Antibody side chains at the surface of a RelE/StbE toxin

The target is a bacterial replicon stabilization toxin of the RelE/StbE family. The binding site combines a largely polar loop, neighbouring strands with hydrophobic and basic side chains, and the edge of a helix.

The target sequence is: MTWTVEWDDRARRELRQLDQQVQRDVLKYFSGRIATGKDPRSFGKPLQHELQGLWRYRIGNYRAICHIDNDHLVVLVVAIGHRRQVYQ

The starting binder, an antibody Fv, is: VH: EVQLLESGPELVRLGASVKVSCKASGYTFTIDVMYWVKQSHGKSLEWIGYINIANNNISYNQKFKGKATLTVDKSSSTAFMHLNSLTSEDSAVYYCARLVYDFVDDEFEMYWGQGTSVTVSS VL: DIVMTQAAPSVPVTPGESVSISCRSSKSLLDSDGYNLLYWFLQRPGQSPQLLIYRASNRGSGVPDRFSGSGSGTAFTLRISKVEAEDVGVYYCMQNYQMPHTFGGGTKLDVK

Modelled complex:
Amino acid sequence: MTWTVEWDDRARRELRQLDQQVQRDVLKYFSGRIATGKDPRSFGKPLQHELQGLWRYRIGNYRAICHIDNDHLVVLVVAIGHRRQVYQ
Amino acid sequence: EVQLLESGPELVRLGASVKVSCKASGYTFTIDVMYWVKQSHGKSLEWIGYINIANNNISYNQKFKGKATLTVDKSSSTAFMHLNSLTSEDSAVYYCARLVYDFVDDEFEMYWGQGTSVTVSS
Amino acid sequence: DIVMTQAAPSVPVTPGESVSISCRSSKSLLDSDGYNLLYWFLQRPGQSPQLLIYRASNRGSGVPDRFSGSGSGTAFTLRISKVEAEDVGVYYCMQNYQMPHTFGGGTKLDVK
Repeated sequence: MTWTVEWDDRARRELRQLDQQVQRDVLKYFSGRIATGKDPRSFGKPLQHELQGLWRYRIGNYRAICHIDNDHLVVLVVAIGHRRQVYQ
Repeated sequence: EVQLLESGPELVRLGASVKVSCKASGYTFTIDVMYWVKQSHGKSLEWIGYINIANNNISYNQKFKGKATLTVDKSSSTAFMHLNSLTSEDSAVYYCARLVYDFVDDEFEMYWGQGTSVTVSS
Repeated sequence: DIVMTQAAPSVPVTPGESVSISCRSSKSLLDSDGYNLLYWFLQRPGQSPQLLIYRASNRGSGVPDRFSGSGSGTAFTLRISKVEAEDVGVYYCMQNYQMPHTFGGGTKLDVK
């Protein structure tokens, strides 16, 4: 059984706006961990309450939100953003 | 700037149905949850349910299961609430409210529609 | 269901004075991440509610710093320092700790 990583249209647009090095780092973050057979829930933080079902991932100064589909073994990236550039 | 525009006032008959719309505008760097809230005249607020747009999770207050149906049309950025089998107890102002989660800074914002008055007449 | 209680239905206040509005929950609102899942809203006459405080103590965007929230677990307070005439309205607490999310009965701020 193998997990796959998919990208929502919004998340794809957000990724394409980052520096190319950052794009590579983000893509390697998920692919590298999934390729080793790790459950994606083992390296993310679940969101709670009305956000339940979404997971928050820390990638350096970047944050990603994913939906985990356990039935189809899909990690769907739904949003990505950078803390410091938004506020400084 | 984020704005929520609800459909206009409704005067409807006992036993009929009504569909309230809530159109969202604006851009955010956040995850959206659309709430629906009922306020009967002179009374407090009552949570009806929400739809999490990011993963399509819908949750209802058990009191409103079977009464209310929540949907979203992503292409028009419009959320809908359908109320069926209307009674006088359904007469109220209905609000949509958008919870915006800033997942980068772990902060919340919330925006409310102007309210839709629904009056159920015999 | 978590019952949210605002014991005072109305609080009189003179402009320039400070006031506190209380809210109690029938169950602790402290989640596993250490957040108190308690919100405060103001509904001015004829208007929609607006967010004042999220997670018990954080001001919403654009909310003046004369509004502050405090409390933890089951007891929460909204404080309004140097009340202004525009602060008139009904103040509601709400919990989103568990379904169904529930509101308090409201406290009307009666500004002279």

All structures and outcomes here are model predictions, so experiments might show something different. Binder residues carry H: for the heavy chain or L: for the light, numbered sequentially along each, and target residues have no prefix.

At the start, both chains surround His49 and Glu50 in the target loop, while CDR-H3 reaches across the strands. Each trial alters the parent sequence, meaning the best design so far, and is ranked against it.

Trial 1 puts valine in place of H:Asn52 in CDR-H2, and the design ranks higher. Asparagine hydrogen-bonds to the Glu50 backbone, whereas valine only grazes Glu50, Leu51 and Leu54. H:Asn55 and H:Asn57 also lose their bonds to the Gln52 backbone, while L:Asp31 gains one to His49. A nonpolar side chain may suit the two leucines well enough to outweigh the losses. Valine joins the parent sequence.

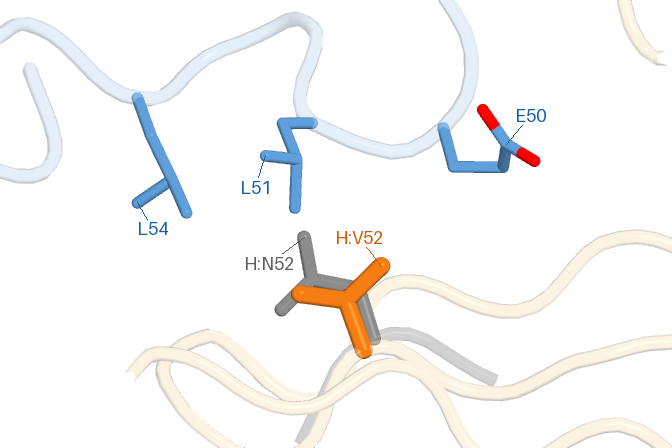
Valine (new, orange) in place of H:Asn52 (old, gray), with target residues Glu50, Leu51 and Leu54 in blue. In every panel, a dashed line is a polar contact in that particular model; the text follows the consensus of the predictions, so the two can differ.

With histidine in place of L:Asn96 in CDR-L3, trial 2 ranks far lower. Either residue lies against Glu50 and hydrogen-bonds to it, but the bond from L:Ser32 to Gln48 disappears. The larger ring may crowd its present neighbours and disturb CDR-L1.

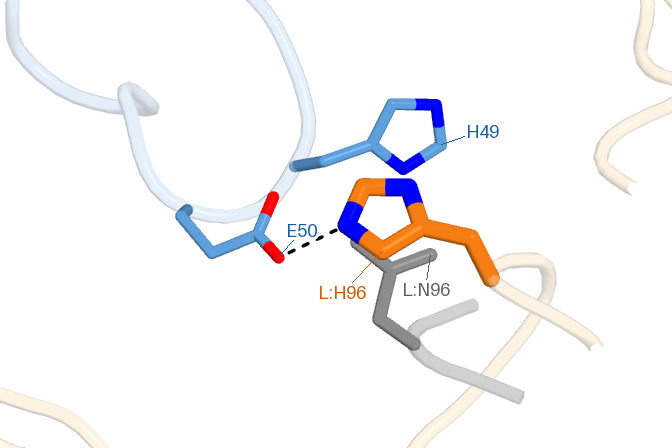
Histidine in place of L:Asn96, with His49 and Glu50.

Trial 3 combines lysine in place of H:Ile31, phenylalanine in place of H:Leu99 and aspartate in place of H:Tyr101, and ranks far lower. In the parent sequence, H:Ile31 rests on Ile65, H:Leu99 brushes Glu50, and H:Tyr101 covers Leu47 and Leu51. The variant cannot be placed reliably, so its contacts are unknown. Bringing charges to hydrophobic surfaces is a plausible cost, though no swap can be singled out.

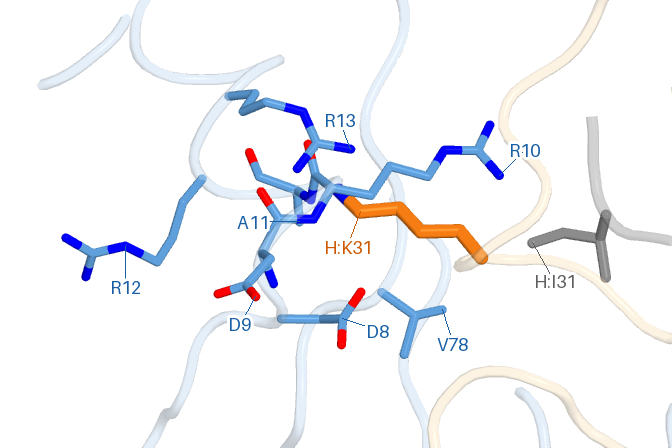
Lysine in place of H:Ile31, overlaid on the parent pose, with Asp8 through Arg13 and Val78.

Serine in place of H:Thr30 leaves trial 4 about level. This CDR-H1 position bonds to Arg10 through its backbone in both versions, which probably makes threonine's methyl group dispensable. The swap is not adopted here.

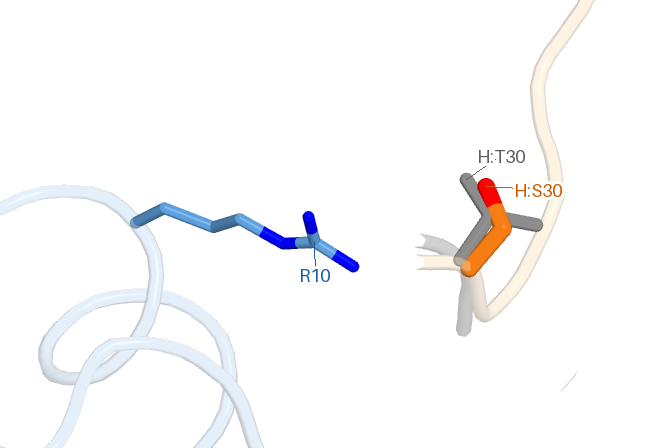
Serine in place of H:Thr30, with Arg10.

Trial 5 brings together serine in place of H:Thr30, alanine in place of L:Leu37 and histidine in place of L:Asn96. It ranks higher. The three positions keep their respective partners, Arg10, His49 and Glu50. Around them, L:Tyr39 gains a hydrogen bond to Glu50, H:Phe108 settles against Leu51, and L:Asp31 meets Gln48.

The histidine that fares badly alone is thus accommodated in this setting. Trimming leucine to alanine in CDR-L1 may make room for its ring, although alanine is not tested by itself. All three swaps are carried forward.

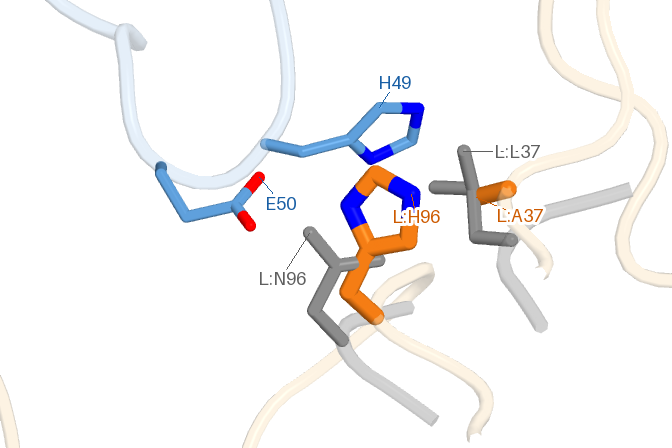
Histidine in place of L:Asn96 and alanine in place of L:Leu37, with His49 and Glu50.

In trial 6, valine in place of H:Ser30, phenylalanine in place of H:Tyr50 and glycine in place of H:Leu99 rank far lower together. Phenylalanine still lies against Glu50, but valine loses the Arg10 bond and glycine gives up a faint touch on Glu50. H:Tyr101 leaves Leu47 and bonds to Glu50, while H:Phe103 loses Arg63 and Ala79. New packing on Leu51 apparently does not compensate. A flexible glycine could unsettle CDR-H3, but its effect is not isolated.

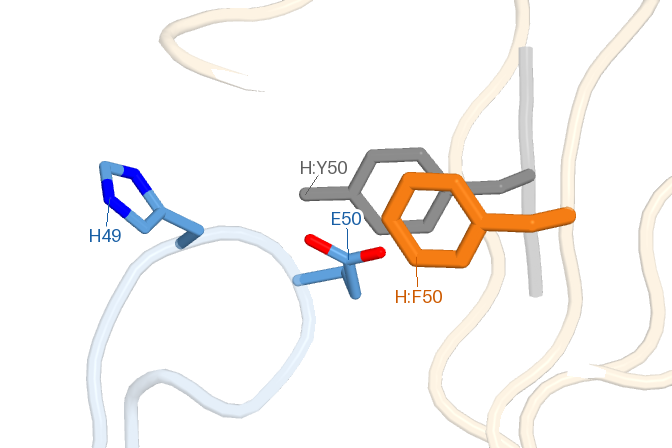
Phenylalanine in place of H:Tyr50, with His49 and Glu50.

Trial 7 has glutamine in place of H:Phe108, glutamate in place of L:Asp31 and arginine in place of L:His101. The result ranks far lower, with no dependable binding arrangement. All three original residues meet the target loop: H:Phe108 at Leu51, L:Asp31 at Gln48 and His49, and L:His101 at Glu50. Lost aromatic packing and longer charged side chains could each spoil that fit.

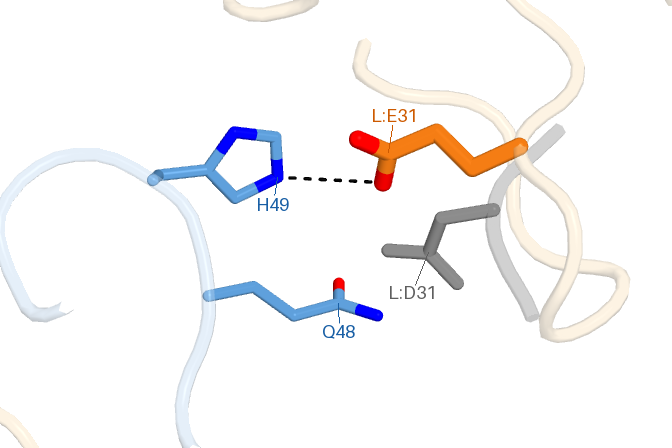
Glutamate in place of L:Asp31, with Gln48 and His49.

The ranking hardly moves in trial 8, with arginine in place of L:Ser32. Serine's hydrogen bond to Gln48 gives way to packing against the same residue, and H:Leu99 makes fuller contact with Glu50. The exchange appears roughly even, and serine stays.

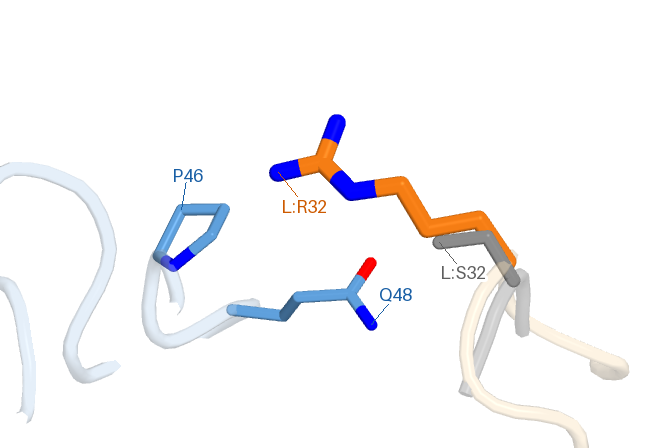
Arginine in place of L:Ser32, with Pro46 and Gln48.

Trial 9 uses aspartate in place of H:Glu107, asparagine in place of L:His96 and leucine in place of L:Tyr97, and ranks lower. Neither acid at H:107 steadily touches the target. Asparagine keeps the Glu50 bond and engages His49, but leucine loses tyrosine's backbone bond to His49 and most of its packing. The contacts gained in trial 5 also vanish, which suggests that the cost lies in the light-chain pair.

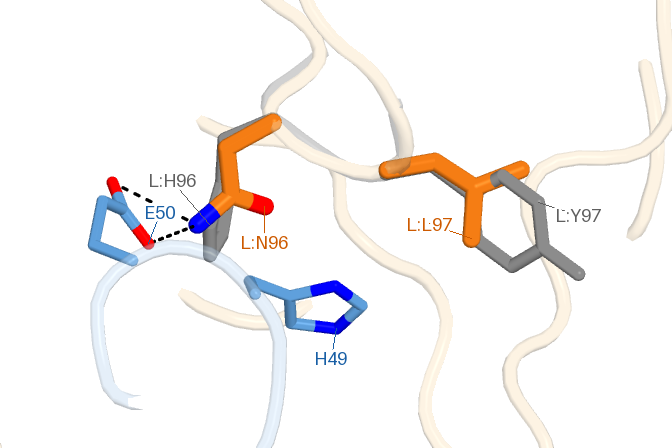
Asparagine in place of L:His96 and leucine in place of L:Tyr97, with His49 and Glu50.

Glutamine in place of H:Asp106 sends trial 10 far lower in the ranking. This CDR-H3 aspartate only skims Arg56, and the variant's placement is uncertain, so direct contacts do not explain the drop. Its negative charge may complement a basic region that includes Arg56 and Arg83, since charges attract without touching.

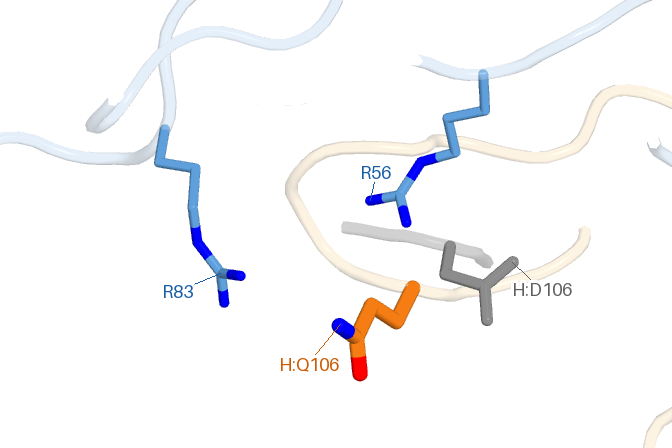
Glutamine in place of H:Asp106, overlaid on the parent pose, with Arg56 and Arg83.

Trial 11, glutamine in place of H:Val104, ranks far lower. Valine nestles against Gly81, His82 and Arg83 while its backbone bonds to Arg56. No trustworthy pose emerges for glutamine, whose longer, polar side chain may fit poorly against this stretch.

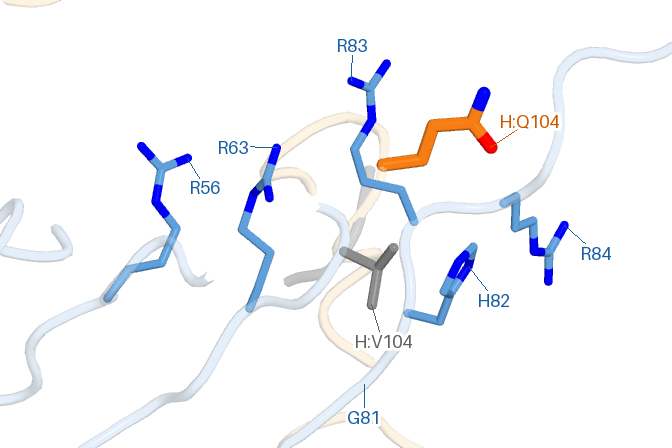
Glutamine in place of H:Val104, with Arg56, Arg63 and Gly81 through Arg84.

Trial 12 puts phenylalanine in place of H:Val104 and ranks far lower. The ring touches only Arg83, and the backbone bond to Arg56 is gone. H:Phe103 loses Ile80 and H:Ser30 loses its Arg10 bond, although H:Asp106 gains a salt bridge to Arg56. Since larger polar and nonpolar residues both do poorly, valine's compact shape seems to matter.

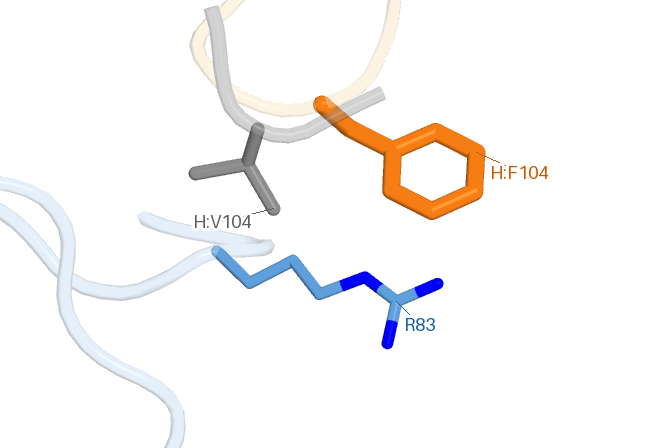
Phenylalanine in place of H:Val104, with Arg83 and the old binder overlaid on the new pose.

With leucine in place of H:Ile31, trial 13 ranks lower. Leucine keeps Ile65 and adds Ala79, further packing appears at His49 and His67, and the backbone bond to Arg10 moves from H:Ser30 to H:Phe29. The different branching may shift CDR-H1 unfavorably, but the contacts give no clear explanation.

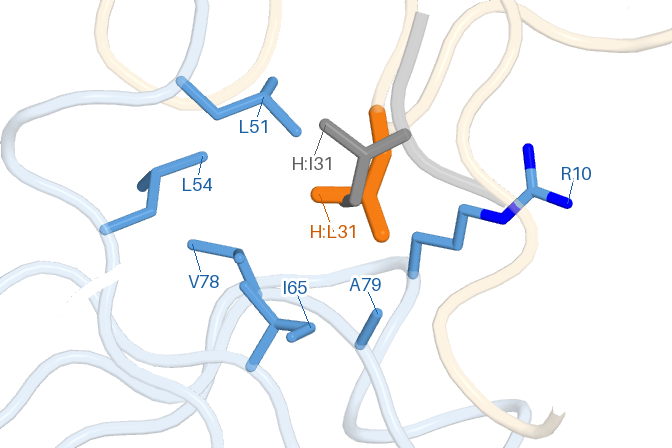
Leucine in place of H:Ile31, with Arg10, Leu51, Leu54, Ile65, Val78 and Ala79.

Trial 14 introduces asparagine in place of H:Tyr101, alanine in place of L:Ser32 and serine in place of L:Asp33. It ranks far lower, and the new contacts cannot be assigned with confidence. The swaps remove the ring covering Leu47 and Leu51 and replace both side chains that hydrogen-bond to Gln48. Either loss could contribute.

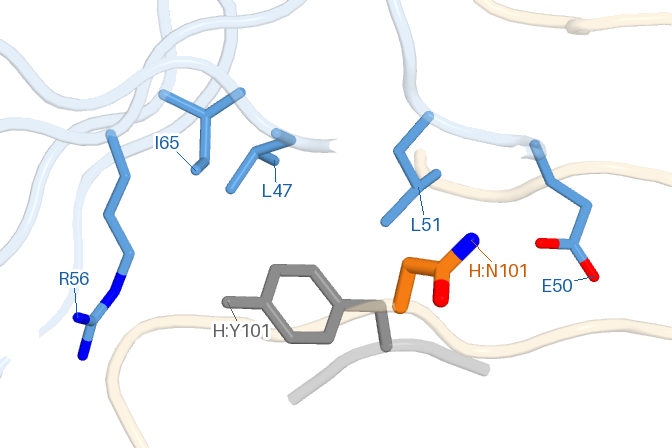
Asparagine in place of H:Tyr101, overlaid on the parent pose, with Leu47, Glu50, Leu51, Arg56 and Ile65.

Isoleucine in place of H:Asn55 ranks higher in trial 15. Where asparagine touches Leu54, isoleucine spans Leu54 and His67, and H:Leu99 also packs more fully against Glu50. As in trial 1, a branched nonpolar residue in CDR-H2 seems to suit the surface around Leu54 better than an amide, which is costly to strip of water. The swap enters the parent sequence.

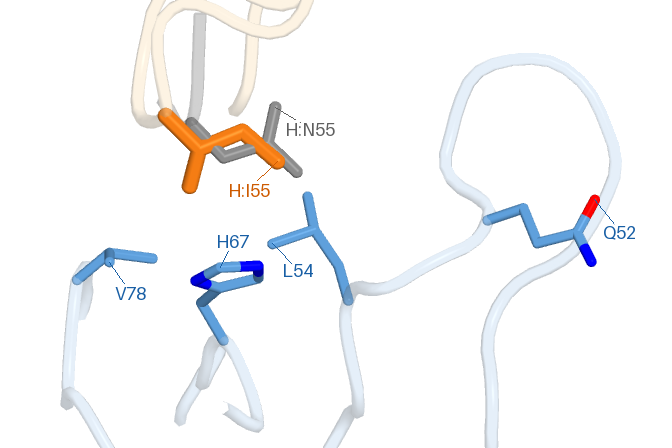
Isoleucine in place of H:Asn55, with Gln52, Leu54, His67 and Val78.

Trial 16 sets asparagine in place of H:Ile55, asparagine in place of L:His96 and leucine in place of L:Tyr97, and the variant ranks lower. Both asparagines keep their predecessors' contacts, but leucine again loses the backbone bond to His49 and scarcely reaches it. L:Tyr39 and H:Leu99 lose their hold on Glu50, as L:Asp31 does on Gln48. The resemblance to trial 9 points toward the CDR-L3 pair without separating its members.

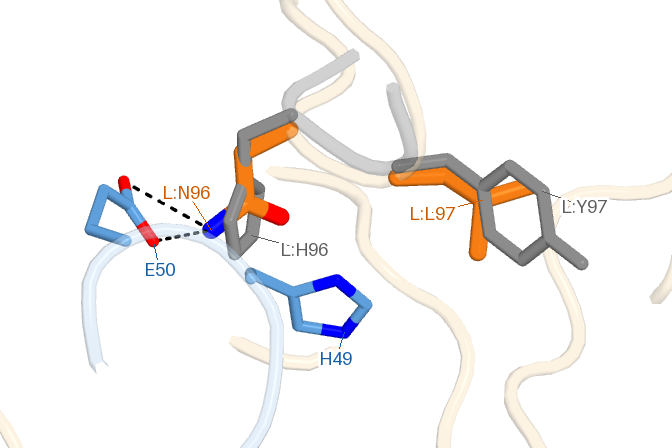
Asparagine in place of L:His96 and leucine in place of L:Tyr97, shown with His49 and Glu50.

The best design overall comes from trial 15. It carries H:Ser30, H:Val52, H:Ile55, L:Ala37 and L:His96, ranks far higher than the start, and has a confidently predicted interface.

Its sequence is: VH: EVQLLESGPELVRLGASVKVSCKASGYTFSIDVMYWVKQSHGKSLEWIGYIVIAINNISYNQKFKGKATLTVDKSSSTAFMHLNSLTSEDSAVYYCARLVYDFVDDEFEMYWGQGTSVTVSS VL: DIVMTQAAPSVPVTPGESVSISCRSSKSLLDSDGYNALYWFLQRPGQSPQLLIYRASNRGSGVPDRFSGSGSGTAFTLRISKVEAEDVGVYYCMQHYQMPHTFGGGTKLDVK

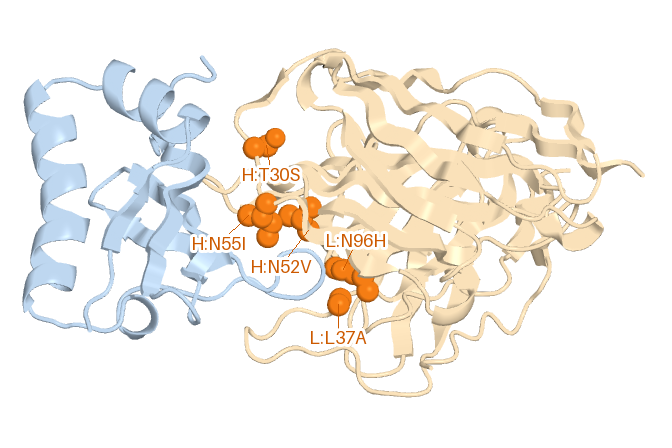
The final complex, with the target pale blue, the binder pale orange and side chains that differ from the start as orange spheres.

At the target loop, the predictions favor a close-fitting polar enclosure. H:Tyr35, L:Tyr39 and L:His96 hydrogen-bond to Glu50, L:Asp31 and L:Tyr97 hold His49, and polar CDR-L1 residues meet Gln48. Histidine at L:96 is favored only in designs that also have the small alanine at L:37.

Elsewhere they favor nonpolar packing: branched residues at H:52 and H:55 near Leu54, isoleucine at H:31 against Ile65, and aromatic rings at H:101 and H:108 over Leu51. H:Phe103, never swapped, lies across the strands beside a compact valine at H:104, both bonding to Arg56 through their backbones, with aspartate preferred nearby at H:106. The predictions argue against enlarging H:104 or neutralizing H:106. Less directly, because the evidence comes from combined swaps, they also discourage polar replacements on the hydrophobic patches and giving up tyrosine at L:97.